Nanobody variants against the FAD assembly factor SdhE

The target is the FAD assembly factor SdhE from Pseudomonadota: MSASTRSSHGLDDRRKRLLFRCWHRGTKEMDFILGRFADAHIADLSEDEVVDLERLIELADPDLYNAFNDKIVLDPVYADGIFRRIKAFTGSGTPA

The starting nanobody, numbered sequentially along its chain, is: EVQLVESGGGLVQPGRSLTLSCAASGFPVSENFMTWYRQAPGKQRELVAFIHNIFMFEADSVKGRFTISRDNAKNSIYLQMNSLRPEDTALYYCAAKPFSIHSDHRGNHYWGQGTQVTVSS

Structure prediction before any mutation:
Amino acid sequence: MSASTRSSHGLDDRRKRLLFRCWHRGTKEMDFILGRFADAHIADLSEDEVVDLERLIELADPDLYNAFNDKIVLDPVYADGIFRRIKAFTGSGTPA
Amino acid sequence: EVQLVESGGGLVQPGRSLTLSCAASGFPVSENFMTWYRQAPGKQRELVAFIHNIFMFEADSVKGRFTISRDNAKNSIYLQMNSLRPEDTALYYCAAKPFSIHSDHRGNHYWGQGTQVTVSS
């Protein structure tokens, strides 16, 4: 049985696939928001945060973009933890 | 002016090796998400491998046989394909999304024209 789940940098295939998905959403804006967060934090997310990010990125790009820009409010199952981390990362230096 | 040019494809026997190359112009491969895809006739395009920053990934179907690498001095990425099988027969594409929020044409998904790999006895 292969030991391919070991990463040379401590990053498993699940997190590598998540990194890929964050950069390949389909819109430039969402790729930027999710991809830059993932570049900075994919290695330091907890296992629960990985699960939550995987769930969050199943939402359609218009809904995510509007949520990050305070145009809509997401269902609480999506709007905790990881969503707030990404929003804080993206919105640093941006006045409310 | 973004261009991706693949090379190195050909007809090979099962069990043999090939090295694919993708030369990029208009952006540095070192700073961008670089990906190999393949598409066989009648099948959906599938991810084969990517390289981004320090991370390298090969898909489960090719893991242990294919290896992605990068040469920043030549602004190129490579796909070393070992132990080739008939099911690896496909058109192989290099792709990139050179990101820039300052330009409407940046962040677009760019594709090469592809290089054919045919594995047959």
């Amino acid at each position: 049985m292969s030991a391919s789940t070991r990463s040379s940098h401590g990053l498993d295939d699940r997190r590598k696939r998540l990194l890929f998905r964050c950069w390949h959403r389909g819109t430039k804006e969402m790729d930027f928001i999710l991809g830059r967060f993932a570049d900075a934090h994919i290695a330091d997310l907890s296992e629960d945060e990985v699960v939550d990010l995987e769930r969050l990125i199943e939402l359609a790009d218009p809904d995510l973009y509007n949520a990050f820009n305070d145009k809509i409010v997401l269902d609480p199952v999506y709007a905790d933890g990881i969503f707030r981390r990404i929003k804080a990362f993206t919105g640093s230096g941006t006045p409310a | 002016e973004v261009q991706l040019v693949e090379s190195g494809g050909g007809l090979v026997q099962p069990g043999r090796s090939l090295t694919l190359s993708c030369a990029a112009s208009g952006f540095p491969v070192s700073e961008n998400f670089m990906t190999w895809y393949r598409q066989a006739p009648g099948k959906q395009r599938e991810l084969v491998a990517f390289i981004h920053n320090i991370f390298m990934f090969e898909a489960d179907s090719v893991k242990g046989r294919f290896t992605i690498s990068r040469d920043n001095a030549k602004n190129s990425i490579y796909l070393q394909m070992n132990s080739l099988r008939p099911e690896d027969t496909a058109l192989y594409y290099c792709a990139a999304k050179p990101f820039s929020i300052h330009s409407d044409h940046r962040g677009n998904h760019y594709w090469g024209q592809g290089t054919q790999v045919t594995v047959s006895s």

Every structure and outcome here is a computed prediction, not a laboratory measurement.

Binding with His52Ala, in the binder's CDR2, is predicted to worsen sharply. Histidine rests against target Leu19 and hydrogen-bonds to target Asp39, whereas the mutant cannot be placed reliably on SdhE. Alanine probably lacks both the reach and the polar group this site needs. The starting sequence remains the working design.

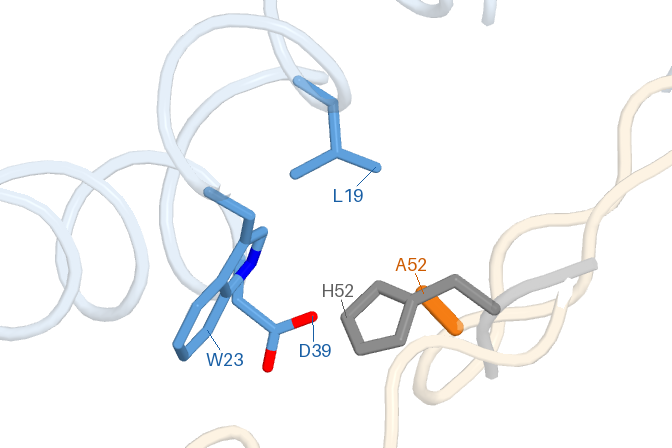
His52Ala is shown with the old side chain gray, the new one orange, and target Leu19, Trp23 and Asp39 blue. Dashes in these pictures mark polar contacts in a single prediction; only those that persist from model to model count as bonds in the text.

For Phe50Gln with Ile54Lys, both in CDR2, predicted binding goes far down. Phe50 lies against target Lys16 and Phe20, and Ile54 against target His9, but the mutant has no dependable bound arrangement. Lost aromatic packing is a plausible cause, although the two substitutions are not separated. Neither is kept.

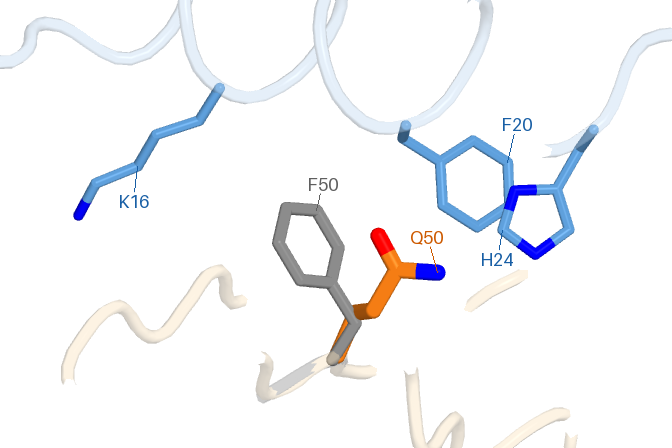
Phe50Gln is overlaid on the earlier design's pose beside target Lys16, Phe20 and His24.

Adding Met56Thr in CDR2 and Phe99Leu in CDR3 is expected to make binding tighter. Position 56 keeps its backbone hydrogen bond to target Lys16, and leucine, like phenylalanine, meets target Trp23 and Phe32. Elsewhere, binder Lys97 gains a hydrogen bond to the backbone of target Arg25, while binder Ile54 leaves target His9. The loops may settle differently, but neither substitution can be credited alone. Both enter the working design.

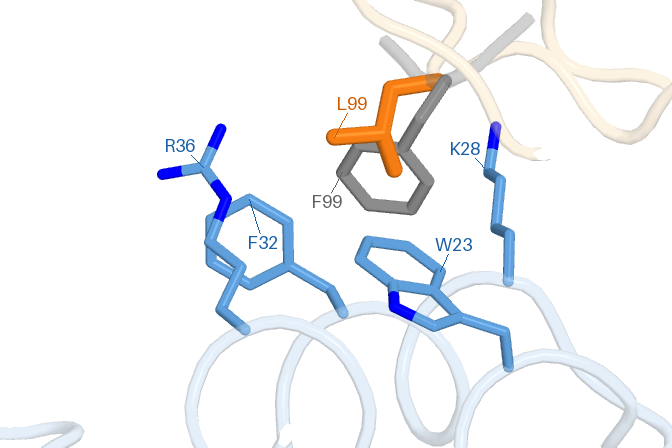
Phe99Leu is shown with target Trp23, Lys28, Phe32 and Arg36.

Here Phe55Tyr, in CDR2, is examined, and it enhances modelled binding. Both rings cover target Leu11 and Leu19, but tyrosine gives up a contact with target Ile42 and shows no new hydrogen bond. The contacts do not explain the gain. Tyr55 is carried forward.

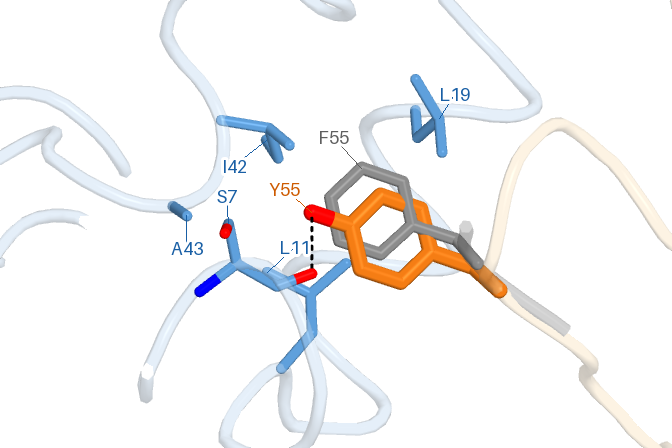
Phe55Tyr is shown with target Leu11, Leu19 and Ile42.

Predicted engagement by the CDR1 mutant Phe33Thr stays about the same. The ring spans target Leu19, Phe20, Trp23 and His24, of which threonine reaches only Phe20 and His24. Binder Thr35 now also meets target Phe20, perhaps compensating. The working design keeps Phe33.

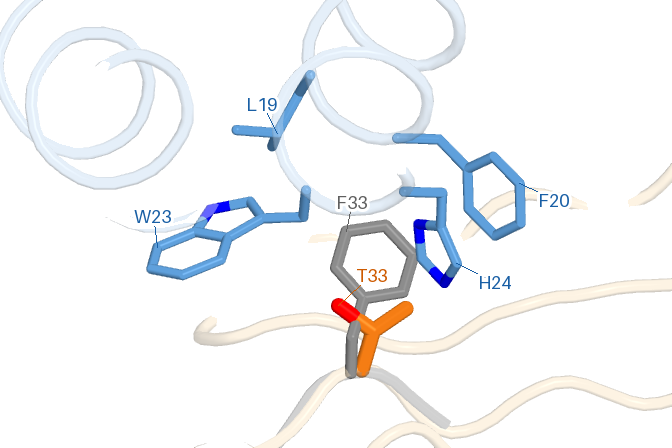
Phe33Thr is shown with target Leu19, Phe20, Trp23 and His24.

Binding with Phe57Asp, in CDR2, is predicted to worsen greatly. Phenylalanine lies across the target's helical Asp13, Lys16 and Arg17. Aspartate packs only against Lys16 and brings a negative charge close to Asp13. Repulsion and lost surface probably outweigh a new backbone hydrogen bond between binder Asp104 and target Lys28. Phe57 stays.

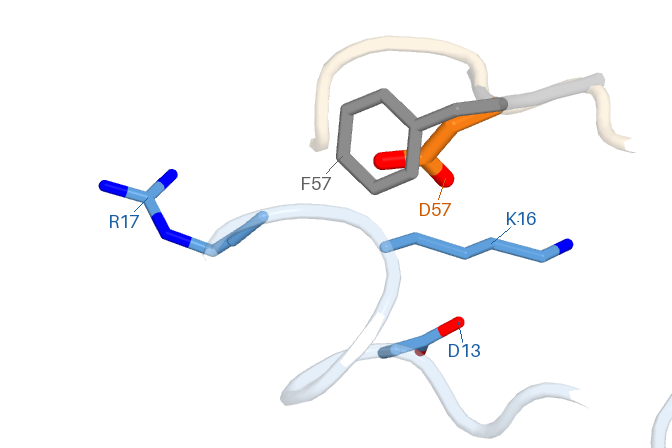
Phe57Asp is shown with target Asp13, Lys16 and Arg17.

For Pro98Leu, in CDR3, predicted binding goes up substantially. Proline has no lasting target contact, and leucine only grazes target Trp23 and Phe32. However, binder Lys97 now packs against target Trp23 and Asp31, and framework Tyr37 reaches target Phe20. In exchange, the binder loses hydrogen bonds from His52 to target Trp23 and from Lys97 to target Arg25, and its Leu99 leaves target Phe32. Removing proline's backbone constraint may let the loop seat better. Leu98 joins the working design.

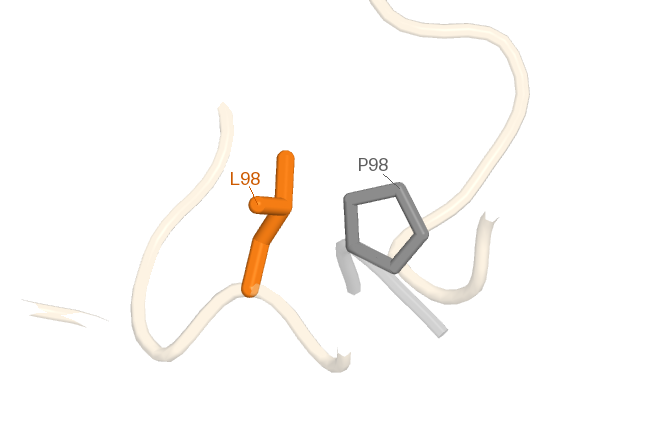
Pro98Leu is shown with no target residue close enough to be drawn.

Adding Asn108Gln to CDR3 is expected to make binding weaker. Asparagine sits against target Lys28 and Phe32 and hydrogen-bonds to target Asp31. Glutamine, one methylene longer, holds none of these, suggesting that the amide's reach matters. Binder Arg106 replaces Ile101 against target Phe32, and binder Leu99 loses its backbone hydrogen bond to target Arg36. Asn108 is retained.

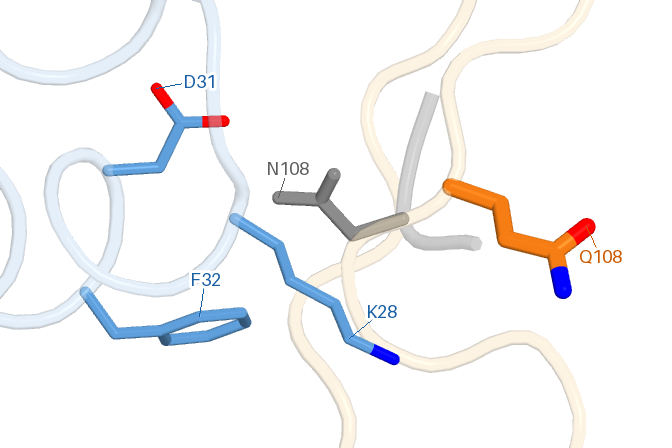
Asn108Gln is shown with target Lys28, Asp31 and Phe32.

Here Tyr55Ile is examined, and modelled binding is essentially unaffected. Isoleucine keeps target Leu11 and trades target Leu19 for Lys16, so a ring appears dispensable at this CDR2 position. Tyr55 stays.

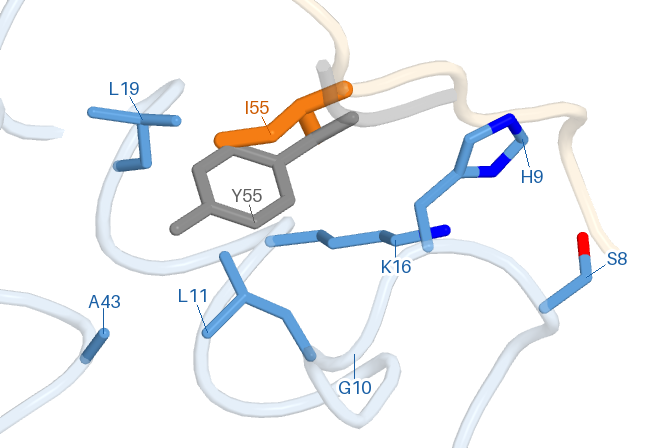
Tyr55Ile is shown with target Leu11, Lys16 and Leu19.

Predicted engagement by the Tyr55Lys mutant wanes. Lysine touches target Leu11 and Leu19 just as tyrosine does, so the cost may come from placing a charge beside these hydrophobic side chains. The substitution is dropped.

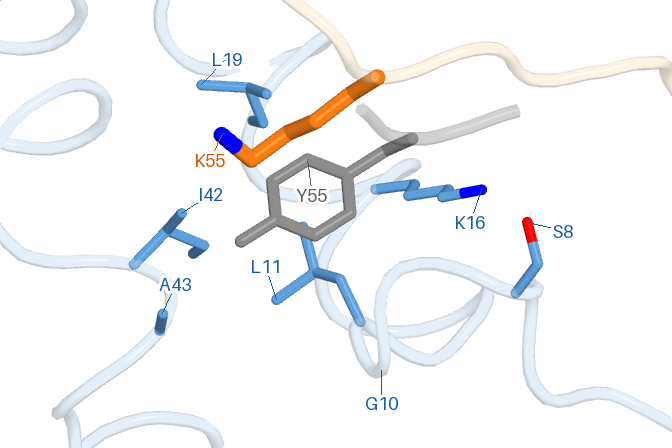
Tyr55Lys is shown with target Leu11, Lys16 and Leu19.

Binding with Ile101Leu and His109Tyr, both in CDR3, is predicted to hold. Leucine keeps target Phe32 but loses target Lys28, while tyrosine settles against target His24, which histidine only brushes. The effects may cancel, or both may be small. Neither substitution is adopted.

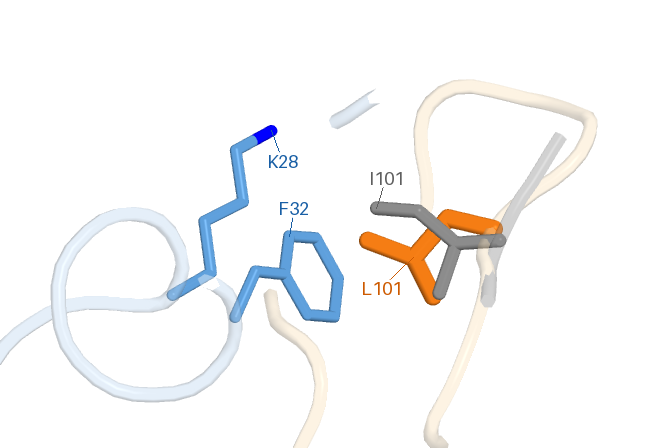
Ile101Leu is shown with target Lys28 and Phe32.

For Ile54His, in CDR2, predicted binding stays about level. Isoleucine skims Ala3, Thr5 and His9 in the target's N-terminal loop, and histidine skims its Ser7 and Ser8. Such glancing contacts probably contribute little. Ile54 remains.

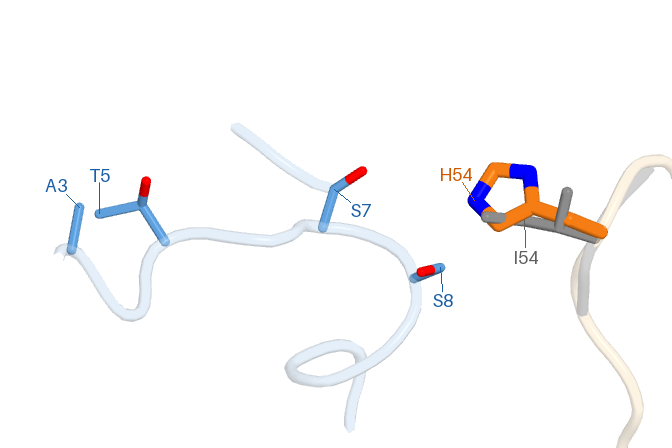
Ile54His is shown with target Ala3, Thr5, Ser7 and Ser8.

Adding Ile54Glu is expected to make binding no different. A backbone hydrogen bond to target His9 replaces isoleucine's faint contacts, again suggesting that this side chain matters little. The working design is unchanged.

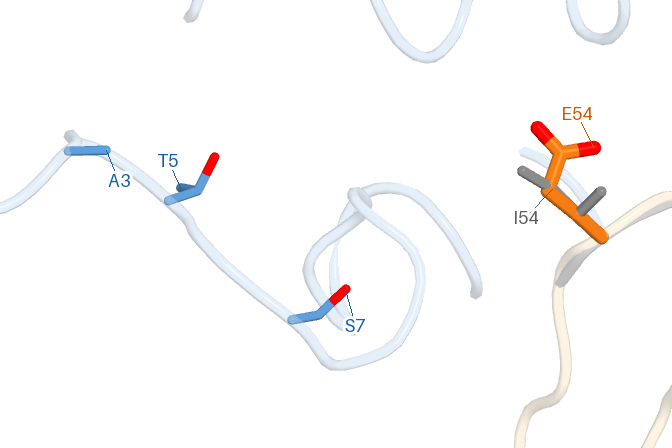
Ile54Glu is shown with target Ala3, Thr5 and Ser7.

Here Thr56Gln, in CDR2, is examined, and it leaves computed binding much as it was. Both residues bond to target Lys16 through the backbone, which probably explains the tolerance. Thr56 is kept.

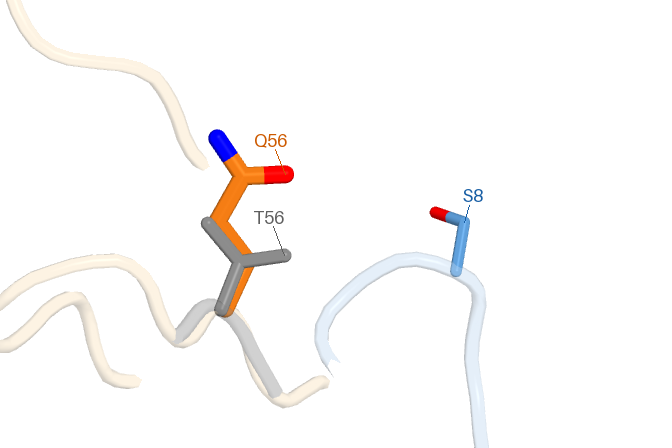
Thr56Gln is shown with target Ser8.

Predicted engagement by the CDR3 mutant Ile101Tyr persists largely unchanged. Isoleucine touches target Lys28 and Phe32, and tyrosine only Lys28, so this position apparently need not reach both. Ile101 stays.

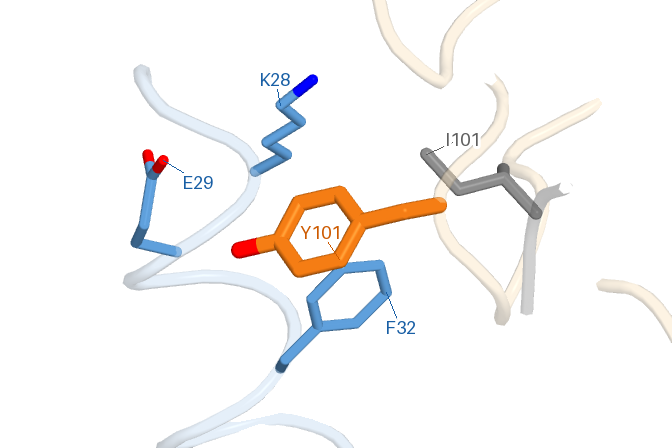
Ile101Tyr is shown with target Lys28, Glu29 and Phe32.

Binding with Asn108Glu is predicted to worsen. Glutamate merely brushes target Lys28, losing asparagine's hold on target Asp31 and Phe32. Binder Lys97 stops packing against Asp31, binder Leu99 loses its backbone bond to target Arg36, and binder Arg106 meets Phe32 while nearing the like-charged Arg36. Repulsion from Asp31 may contribute, but neutral glutamine also falls short, so extra length is the likelier shared cause. Asn108 remains.

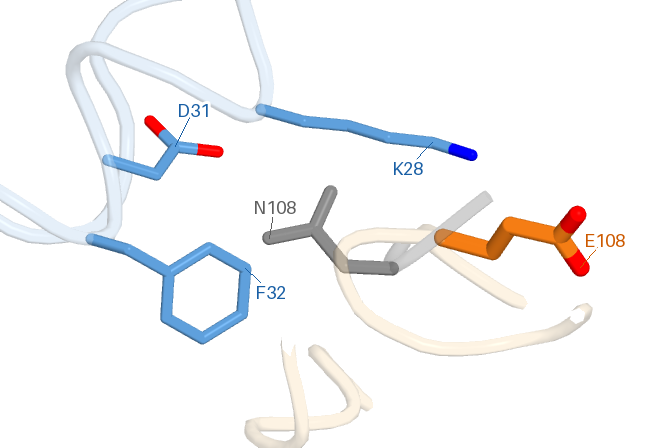
Asn108Glu is shown with target Lys28, Asp31 and Phe32.

For Tyr55His, predicted binding stays roughly where it was. Histidine keeps target Leu11 and loses target Leu19, consistent with a site that accepts several largely uncharged side chains. Tyr55 is retained.

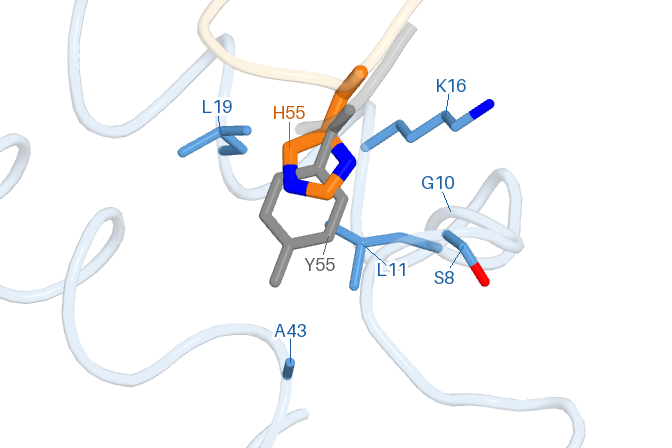
Tyr55His is shown with target Leu11, Lys16 and Leu19.

The best design overall carries Phe55Tyr, Met56Thr, Pro98Leu and Phe99Leu, and is predicted to bind far better than the start: EVQLVESGGGLVQPGRSLTLSCAASGFPVSENFMTWYRQAPGKQRELVAFIHNIYTFEADSVKGRFTISRDNAKNSIYLQMNSLRPEDTALYYCAAKLLSIHSDHRGNHYWGQGTQVTVSS

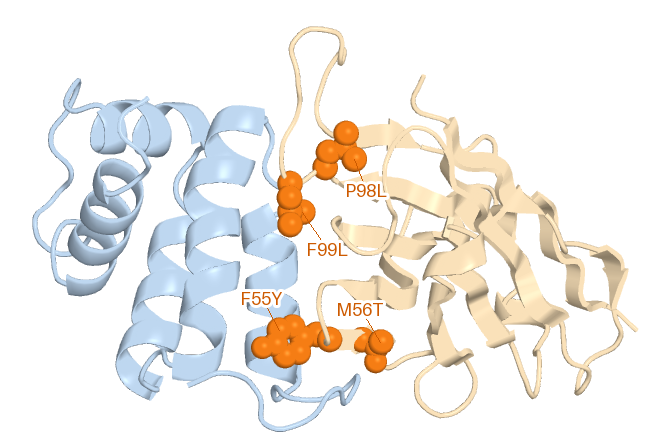
The final complex is shown with the target pale blue, the binder pale orange, and side chains that differ from the start as orange spheres.

The predictions favor a binder that covers the target's helical surface from Asp13 to Trp23 with aromatic and hydrophobic side chains. Binder Phe57 spans target Asp13, Lys16 and Arg17, while binder Phe33, Tyr37, Leu47 and Phe50 surround target Phe20, although position 33 also accepts threonine. Polar contacts flank this patch: binder His52 hydrogen-bonds to target Asp39, and binder Asp60, Lys63 and Lys97 form salt bridges with target Arg17, Asp13 and Asp31, respectively.

In CDR3, the predictions favor leucine over proline at 98 and the short amide of asparagine at 108, while Leu99 is supported only together with CDR2's Thr56. At binder position 55, tyrosine outranks phenylalanine, and isoleucine or histidine does about as well as tyrosine. Positions 54, 56 and 101 allow some variety. The changes to avoid are alanine at 52, lysine at 55, aspartate at 57, the longer glutamine or glutamate at 108, and Phe50Gln combined with Ile54Lys.